The site on 5-formyltetrahydrofolate cyclo-ligase posed a mixed chemical problem: exposed aromatic and aliphatic side chains lay beside charged groups, which are costly to remove from water. A helical minibinder was varied against this surface. All structures and binding outcomes were computed, not measured.

Target sequence: MENDKITDVSIYIAGLQATYRPAPDARHTTHWFSTDEVYTAIKNLDPSASITKEQVFLAMIDAGFKFQNRPGASGCDFRWMLQERNQ

Starting binder: SAFLEIIQSEALELLRRAVKGGLTVEEVEEIIEELEDLLEEAEEAGDGQAVEFVKEVISLARDHLERKKAAEAAQ

Modelled complex:
């Protein structure tokens, strides 16, 4: 069985974008998610999703999210910069 | 920076190739070796963001490799 049973992860990232848009910088970032946390959020919404963390990483990049070290972190603490949409 | 953008682009291209499918374990291992060379370049340049970005990509590629090895062992 090949491991390239790739579901279009961009559909799940688009779902995430209903709540969060790519933050342009740390000042606009309301949530700092790791790749693991994004993956977990998708699996919580759709436990049957056939996704991998590398697919999530690439889809986040493709959607325009930035992966950066959090300001004031002790050591390396790279996270995705998410900006919660106003509701 | 231009250096960070170039390193990120190269690392992402390698990751896309590794996860595309149709590669052998050995071919994915070769891509990881290329990523490790890229990490060394980032470390020599002293660009901490580039270093950490490449480390994340390597971790993802290694997770992919381990799943591929497990799938082949189960056959």

Binder helix 1 initially faced target E54, F57, L58, I61 and D62, while helix 3 ran from target F78 across F67 and F57 to E54. Each design was built on and compared with the baseline, the best design so far. Residues belong to the binder unless identified as the target's.

## Design 1

Following E52D and L60P, the complex showed greatly impaired predicted binding. D52 kept target C76 and F78, but L60 had rested against target K53, E54 and F57, and proline retained only E54. The binder shifted, and F53 lost target F57. Proline, lacking a backbone NH, may have distorted helix 3. Neither substitution was kept.

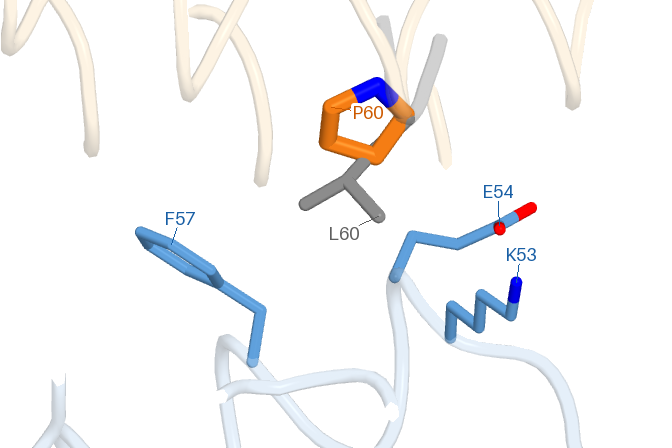
L60P beside target K53, E54 and F57, with the old side chain gray, the new one orange and target residues blue. These views use one predicted model apiece and draw its polar contacts as dashes; the text goes by what most predictions agree on, which may be fewer bonds.

## Design 2

Given L12F, R16F, E52D and K68R, the binder was expected to bind far worse. In helix 1, L12 had covered target F57 and I61, and R16 had formed a salt bridge with target D62, which phenylalanine cannot do. The variant could not be placed reliably, leaving its contacts unknown, and was discarded.

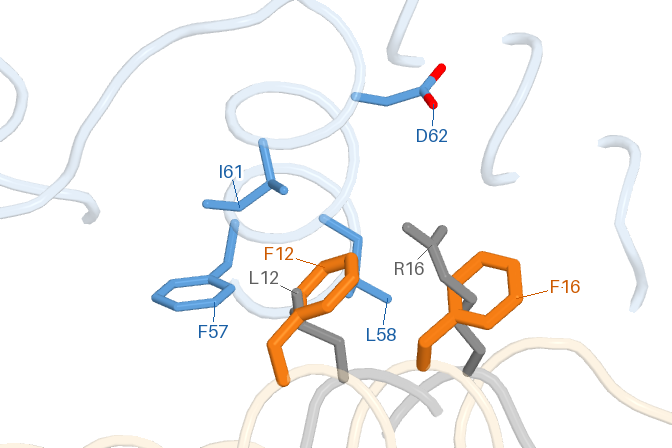
L12F and R16F with target F57, L58, I61 and D62.

## Design 3

The variant carrying L12R, V19H, G21N and E52V gave a large loss of predicted affinity. R12 left target F57 and I61 for L58, plausibly uncovering hydrophobic surface. H19 still met target E54, N21 grazed target E2, and V52 lay against target F67, Q68 and F78. No single cause was isolated, and the baseline stood.

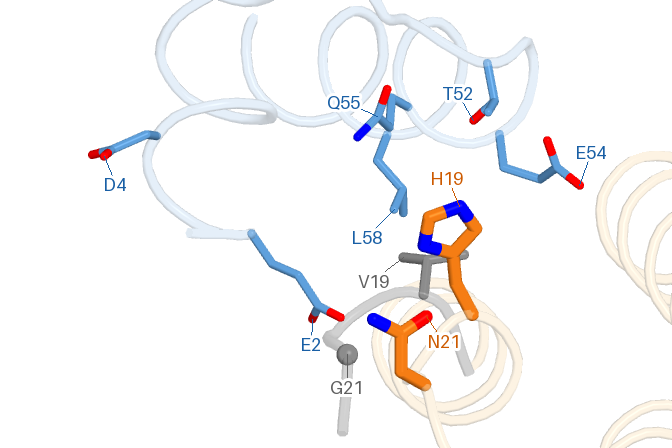
V19H and G21N with target E2, E54, Q55 and L58.

## Design 4

In terms of modelled binding, E52D, F53E, R67H and Q75R made the binder inferior to the baseline. E53 lost target F57 and placed a carboxylate against target F67 and F78, probably a poor match. H67 gave up arginine's salt bridge to target E54, D52 made only glancing contacts, and R75 stayed off the interface. None was retained.

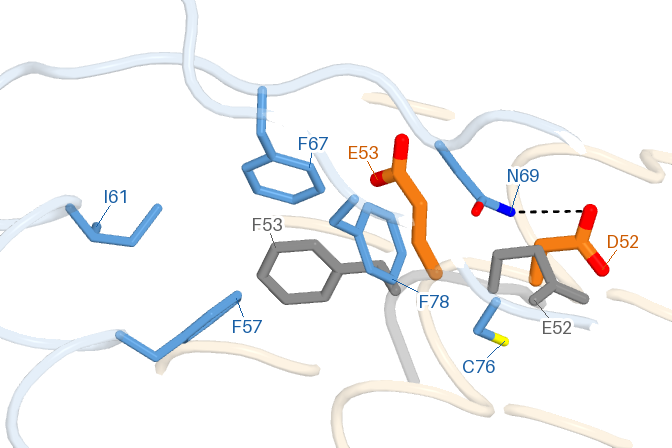
F53E and E52D with target F57, F67, C76 and F78.

## Design 5

Here K20Y and H64L raised predicted binding. K20, in helix 1, had lacked a stable partner, whereas tyrosine lay against target L58. L64 gave up histidine's hydrogen bond to target E54, so the new hydrophobic contact seemed the likelier source of the gain, although neither substitution was tested alone. Both entered the baseline.

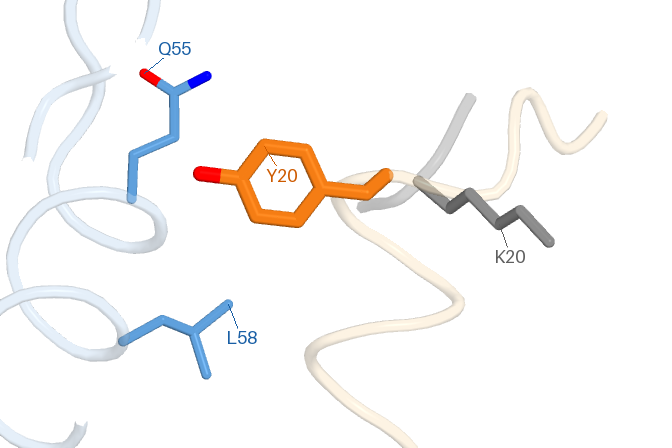
K20Y with target Q55 and L58.

## Design 6

Following E56K and R67K, the complex showed impaired computed binding. E56, in helix 3, had hydrogen-bonded to target T35 and contacted target F57 and F67; lysine kept only F67. K67 preserved the salt bridge to target E54 but lost target T52. Q49, V57 and L60 also shed contacts, suggesting a loosened helix. The pair was dropped.

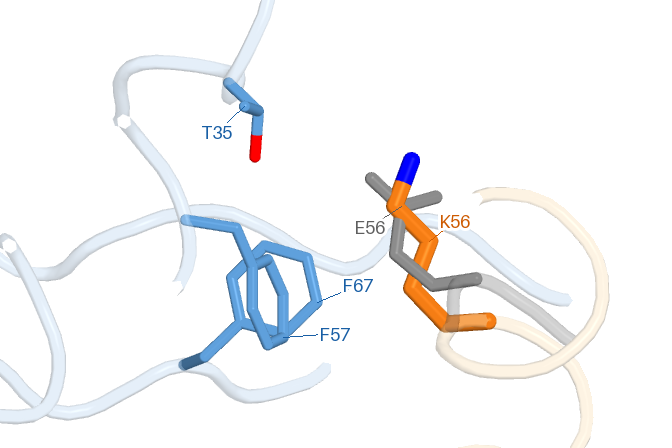
E56K with target T35, F57 and F67.

## Design 7

With F53A and L60Y, the binder was predicted to bind much worse. Alanine removed the ring that had met target F57. Y60 hydrogen-bonded to target T35 while E56 lost its own bond there, so tyrosine apparently displaced an interaction instead of adding one. The baseline was unchanged.

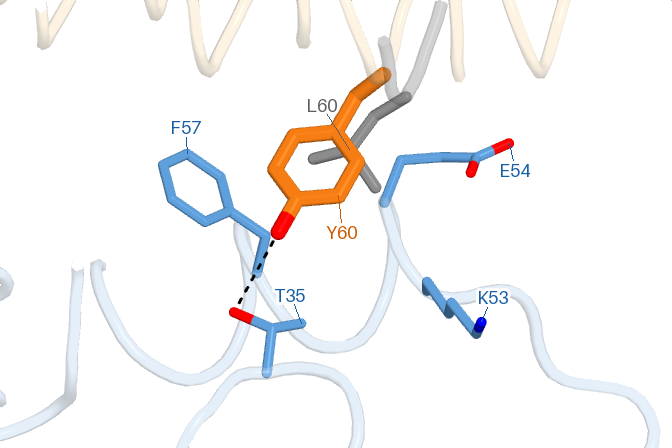
L60Y with target T35, K53, E54 and F57.

## Design 8

The L12H and Y20F variant showed a large drop in predicted affinity. F20 kept target L58 and reached target I6, whereas H12 abandoned target F57 and I61 for L58, as R12 had. Position 12 was thus the more probable cause, although Q49 also lost target F78 and E56 its bond to target T35. Neither substitution was kept.

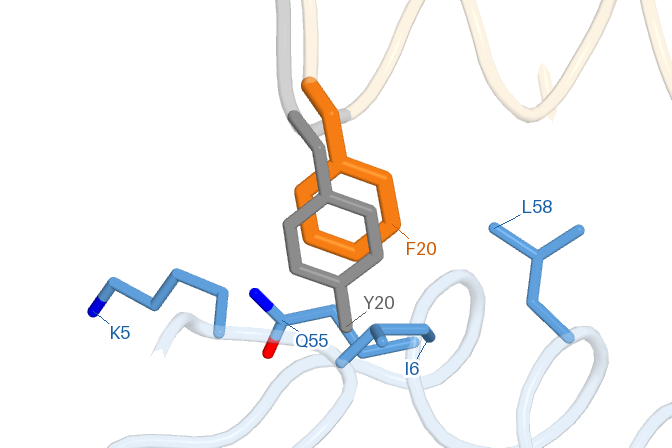
Y20F with target K5, I6, Q55 and L58.

## Design 9

For predicted binding, L15F and L60M left the binder about on par with the baseline. F15 extended from target L58 to E54 and F57, while M60 retained only target F57, which F53 no longer touched. Gains on helix 1 may have offset losses on helix 3. The pair was not adopted.

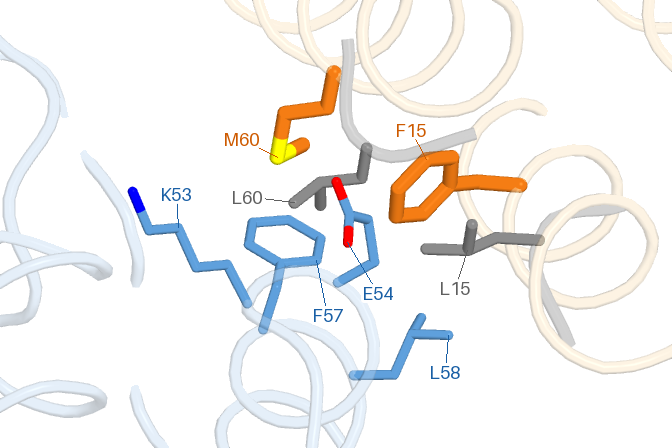
L15F and L60M with target K53, E54, F57 and L58.

## Design 10

Here V19M and R67W sharply lowered modelled binding. M19 added target Q55 to valine's contacts, but W67 lost both target T52 and the salt bridge to target E54, which now lay near the like-charged binder residue D63. Uncompensated negative charge was a plausible cause. Both substitutions were discarded.

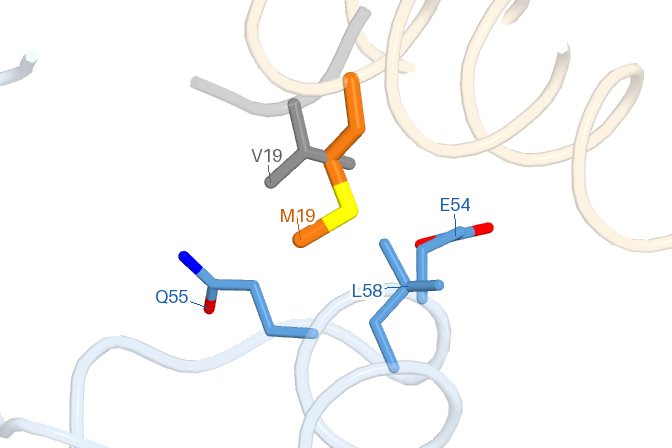
V19M with target E54, Q55 and L58.

## Design 11

Following L12K and E52N, the complex showed essentially unchanged predicted binding. K12 lost target F57 but, unlike R12 or H12, stayed on target I61, presumably through its methylene chain. N52 kept target F78 and released target C76. The lost contacts appeared dispensable, but the baseline stood.

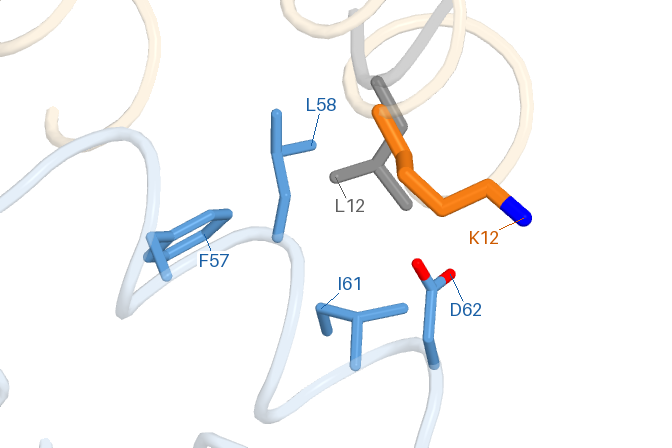
L12K with target F57, L58, I61 and D62.

## Design 12

Given Q49N and E52G, the binder was expected to bind better. Both helix 3 positions had pressed against target F78 and now only brushed it, while F53 gained target F67. Smaller residues may have let the helix settle, but the local contacts did not explain the gain. Both were carried forward.

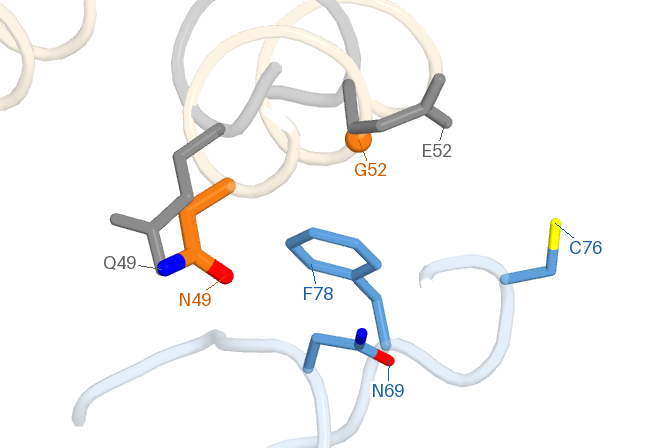
Q49N and E52G with target N69, C76 and F78.

## Design 13

The variant with L12V, G48I, N49Q and L64H gave a gain in predicted affinity. Restored Q49 hydrogen-bonded to the backbone of target N69 and lay on target F78, and restored H64 again hydrogen-bonded to target E54. V12 kept target I61 but not F57, and I48 only skimmed target F78. The hydrogen bonds plausibly helped, though no substitution was isolated. All four joined the baseline.

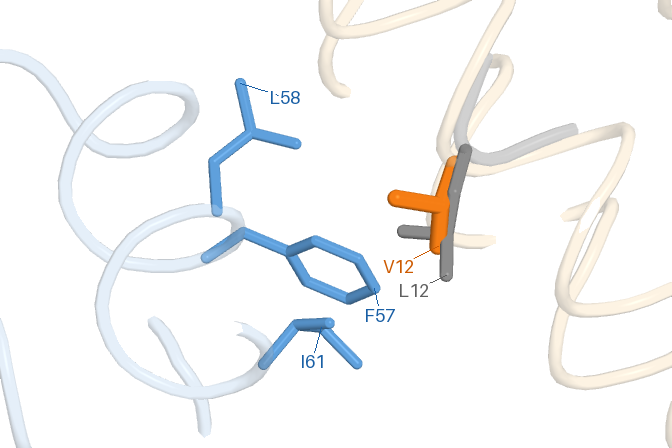
L12V with target F57, L58 and I61.

## Design 14

In terms of computed binding, R16K and V19Q made the binder inferior to the baseline. K16 preserved arginine's contacts, including the salt bridge to target D62. Q19 lost target L58, and H64 sat less closely against target E54. A polar amide may have suited position 19 less than valine did. Neither substitution was retained.

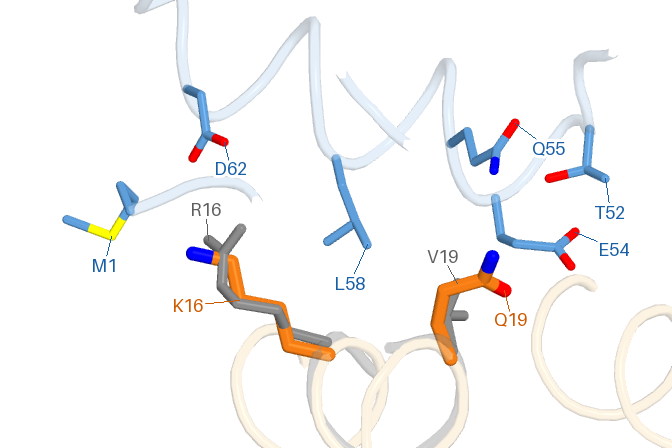
V19Q and R16K with target E54, Q55, L58 and D62.

## Design 15

Here E5R and E72D kept predicted binding roughly steady. Neither position, in helices 1 and 3 respectively, engaged the target consistently before or after, which probably explained why even a charge reversal was tolerated. The baseline remained in place.

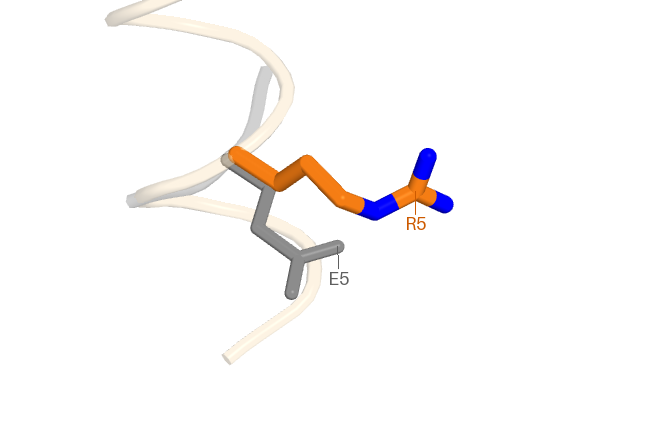
E5R, with no target residue near enough to be drawn.

## Design 16

Following V12M, R16Y, Q49Y and R67Y, the complex showed severely impaired modelled binding. M12 stayed on target I61, but the tyrosines removed the salt bridges to target D62 and E54 and the hydrogen bond to the target N69 backbone. Y16 and Y49 still touched the target, which apparently could not compensate, and Y67 disengaged. None was kept.

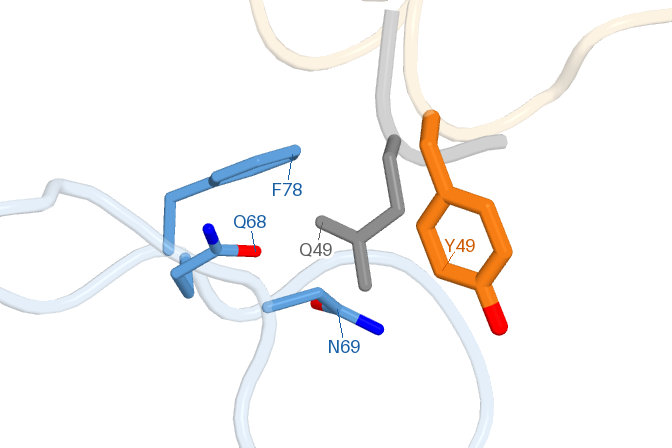
Q49Y with target Q68, N69 and F78.

## Design 17

With E13R, Y20E, G52A and A73K, the binder was predicted to bind worse. Y20 had covered target I6, Q55 and L58, whereas glutamate scarcely reached L58 and probably suited this largely nonpolar patch poorly. A52 settled against target C76 and F78, but Q49 and E56 lost their hydrogen bonds. R13 and K73 lay outside the interface. The variant was set aside.

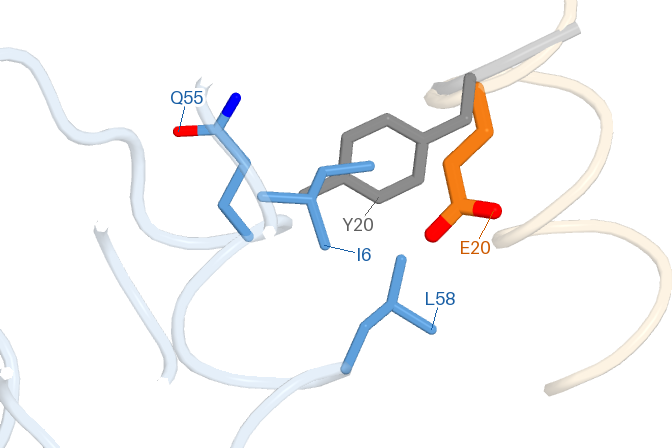
Y20E with target I6, Q55 and L58.

## Final design and site preferences

Design 13 was the best overall, with far better predicted binding than the start. Its net substitutions were L12V, K20Y, G48I and E52G.

Final binder: SAFLEIIQSEAVELLRRAVYGGLTVEEVEEIIEELEDLLEEAEEAGDIQAVGFVKEVISLARDHLERKKAAEAAQ

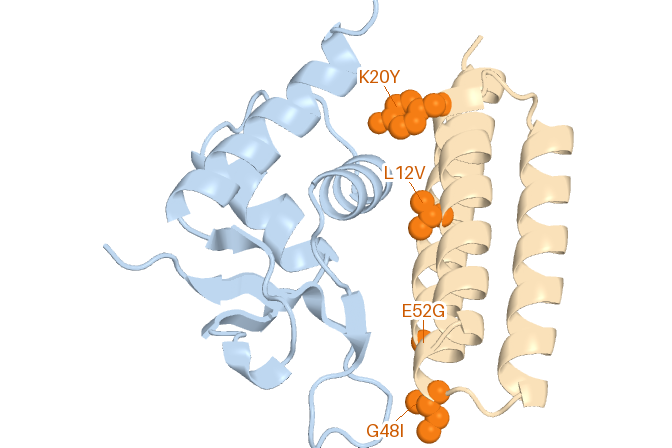
The final complex, with the target pale blue, the binder pale orange and side chains differing from the start as orange spheres.

The predictions favored a hydrophobic centre, with F53, V57 and L60 around target F57, and L15, V19 and an aromatic residue at position 20 on target L58. At position 12, they favored an aliphatic group in touch with target I61. Polar partners framed this centre: R16 for target D62, R67 and H64 for target E54, E56 for target T35, and Q49 for the target N69 backbone. Position 52 needed no side chain.

Because substitutions came in groups, individual liabilities remained inferences. The predictions argued against proline within helix 3, aromatic replacements for the salt-bridging arginines, removal of the F53 ring, charge reversal at 56, glutamine at 19, glutamate at 20, and residues at 12 that turned away from target I61.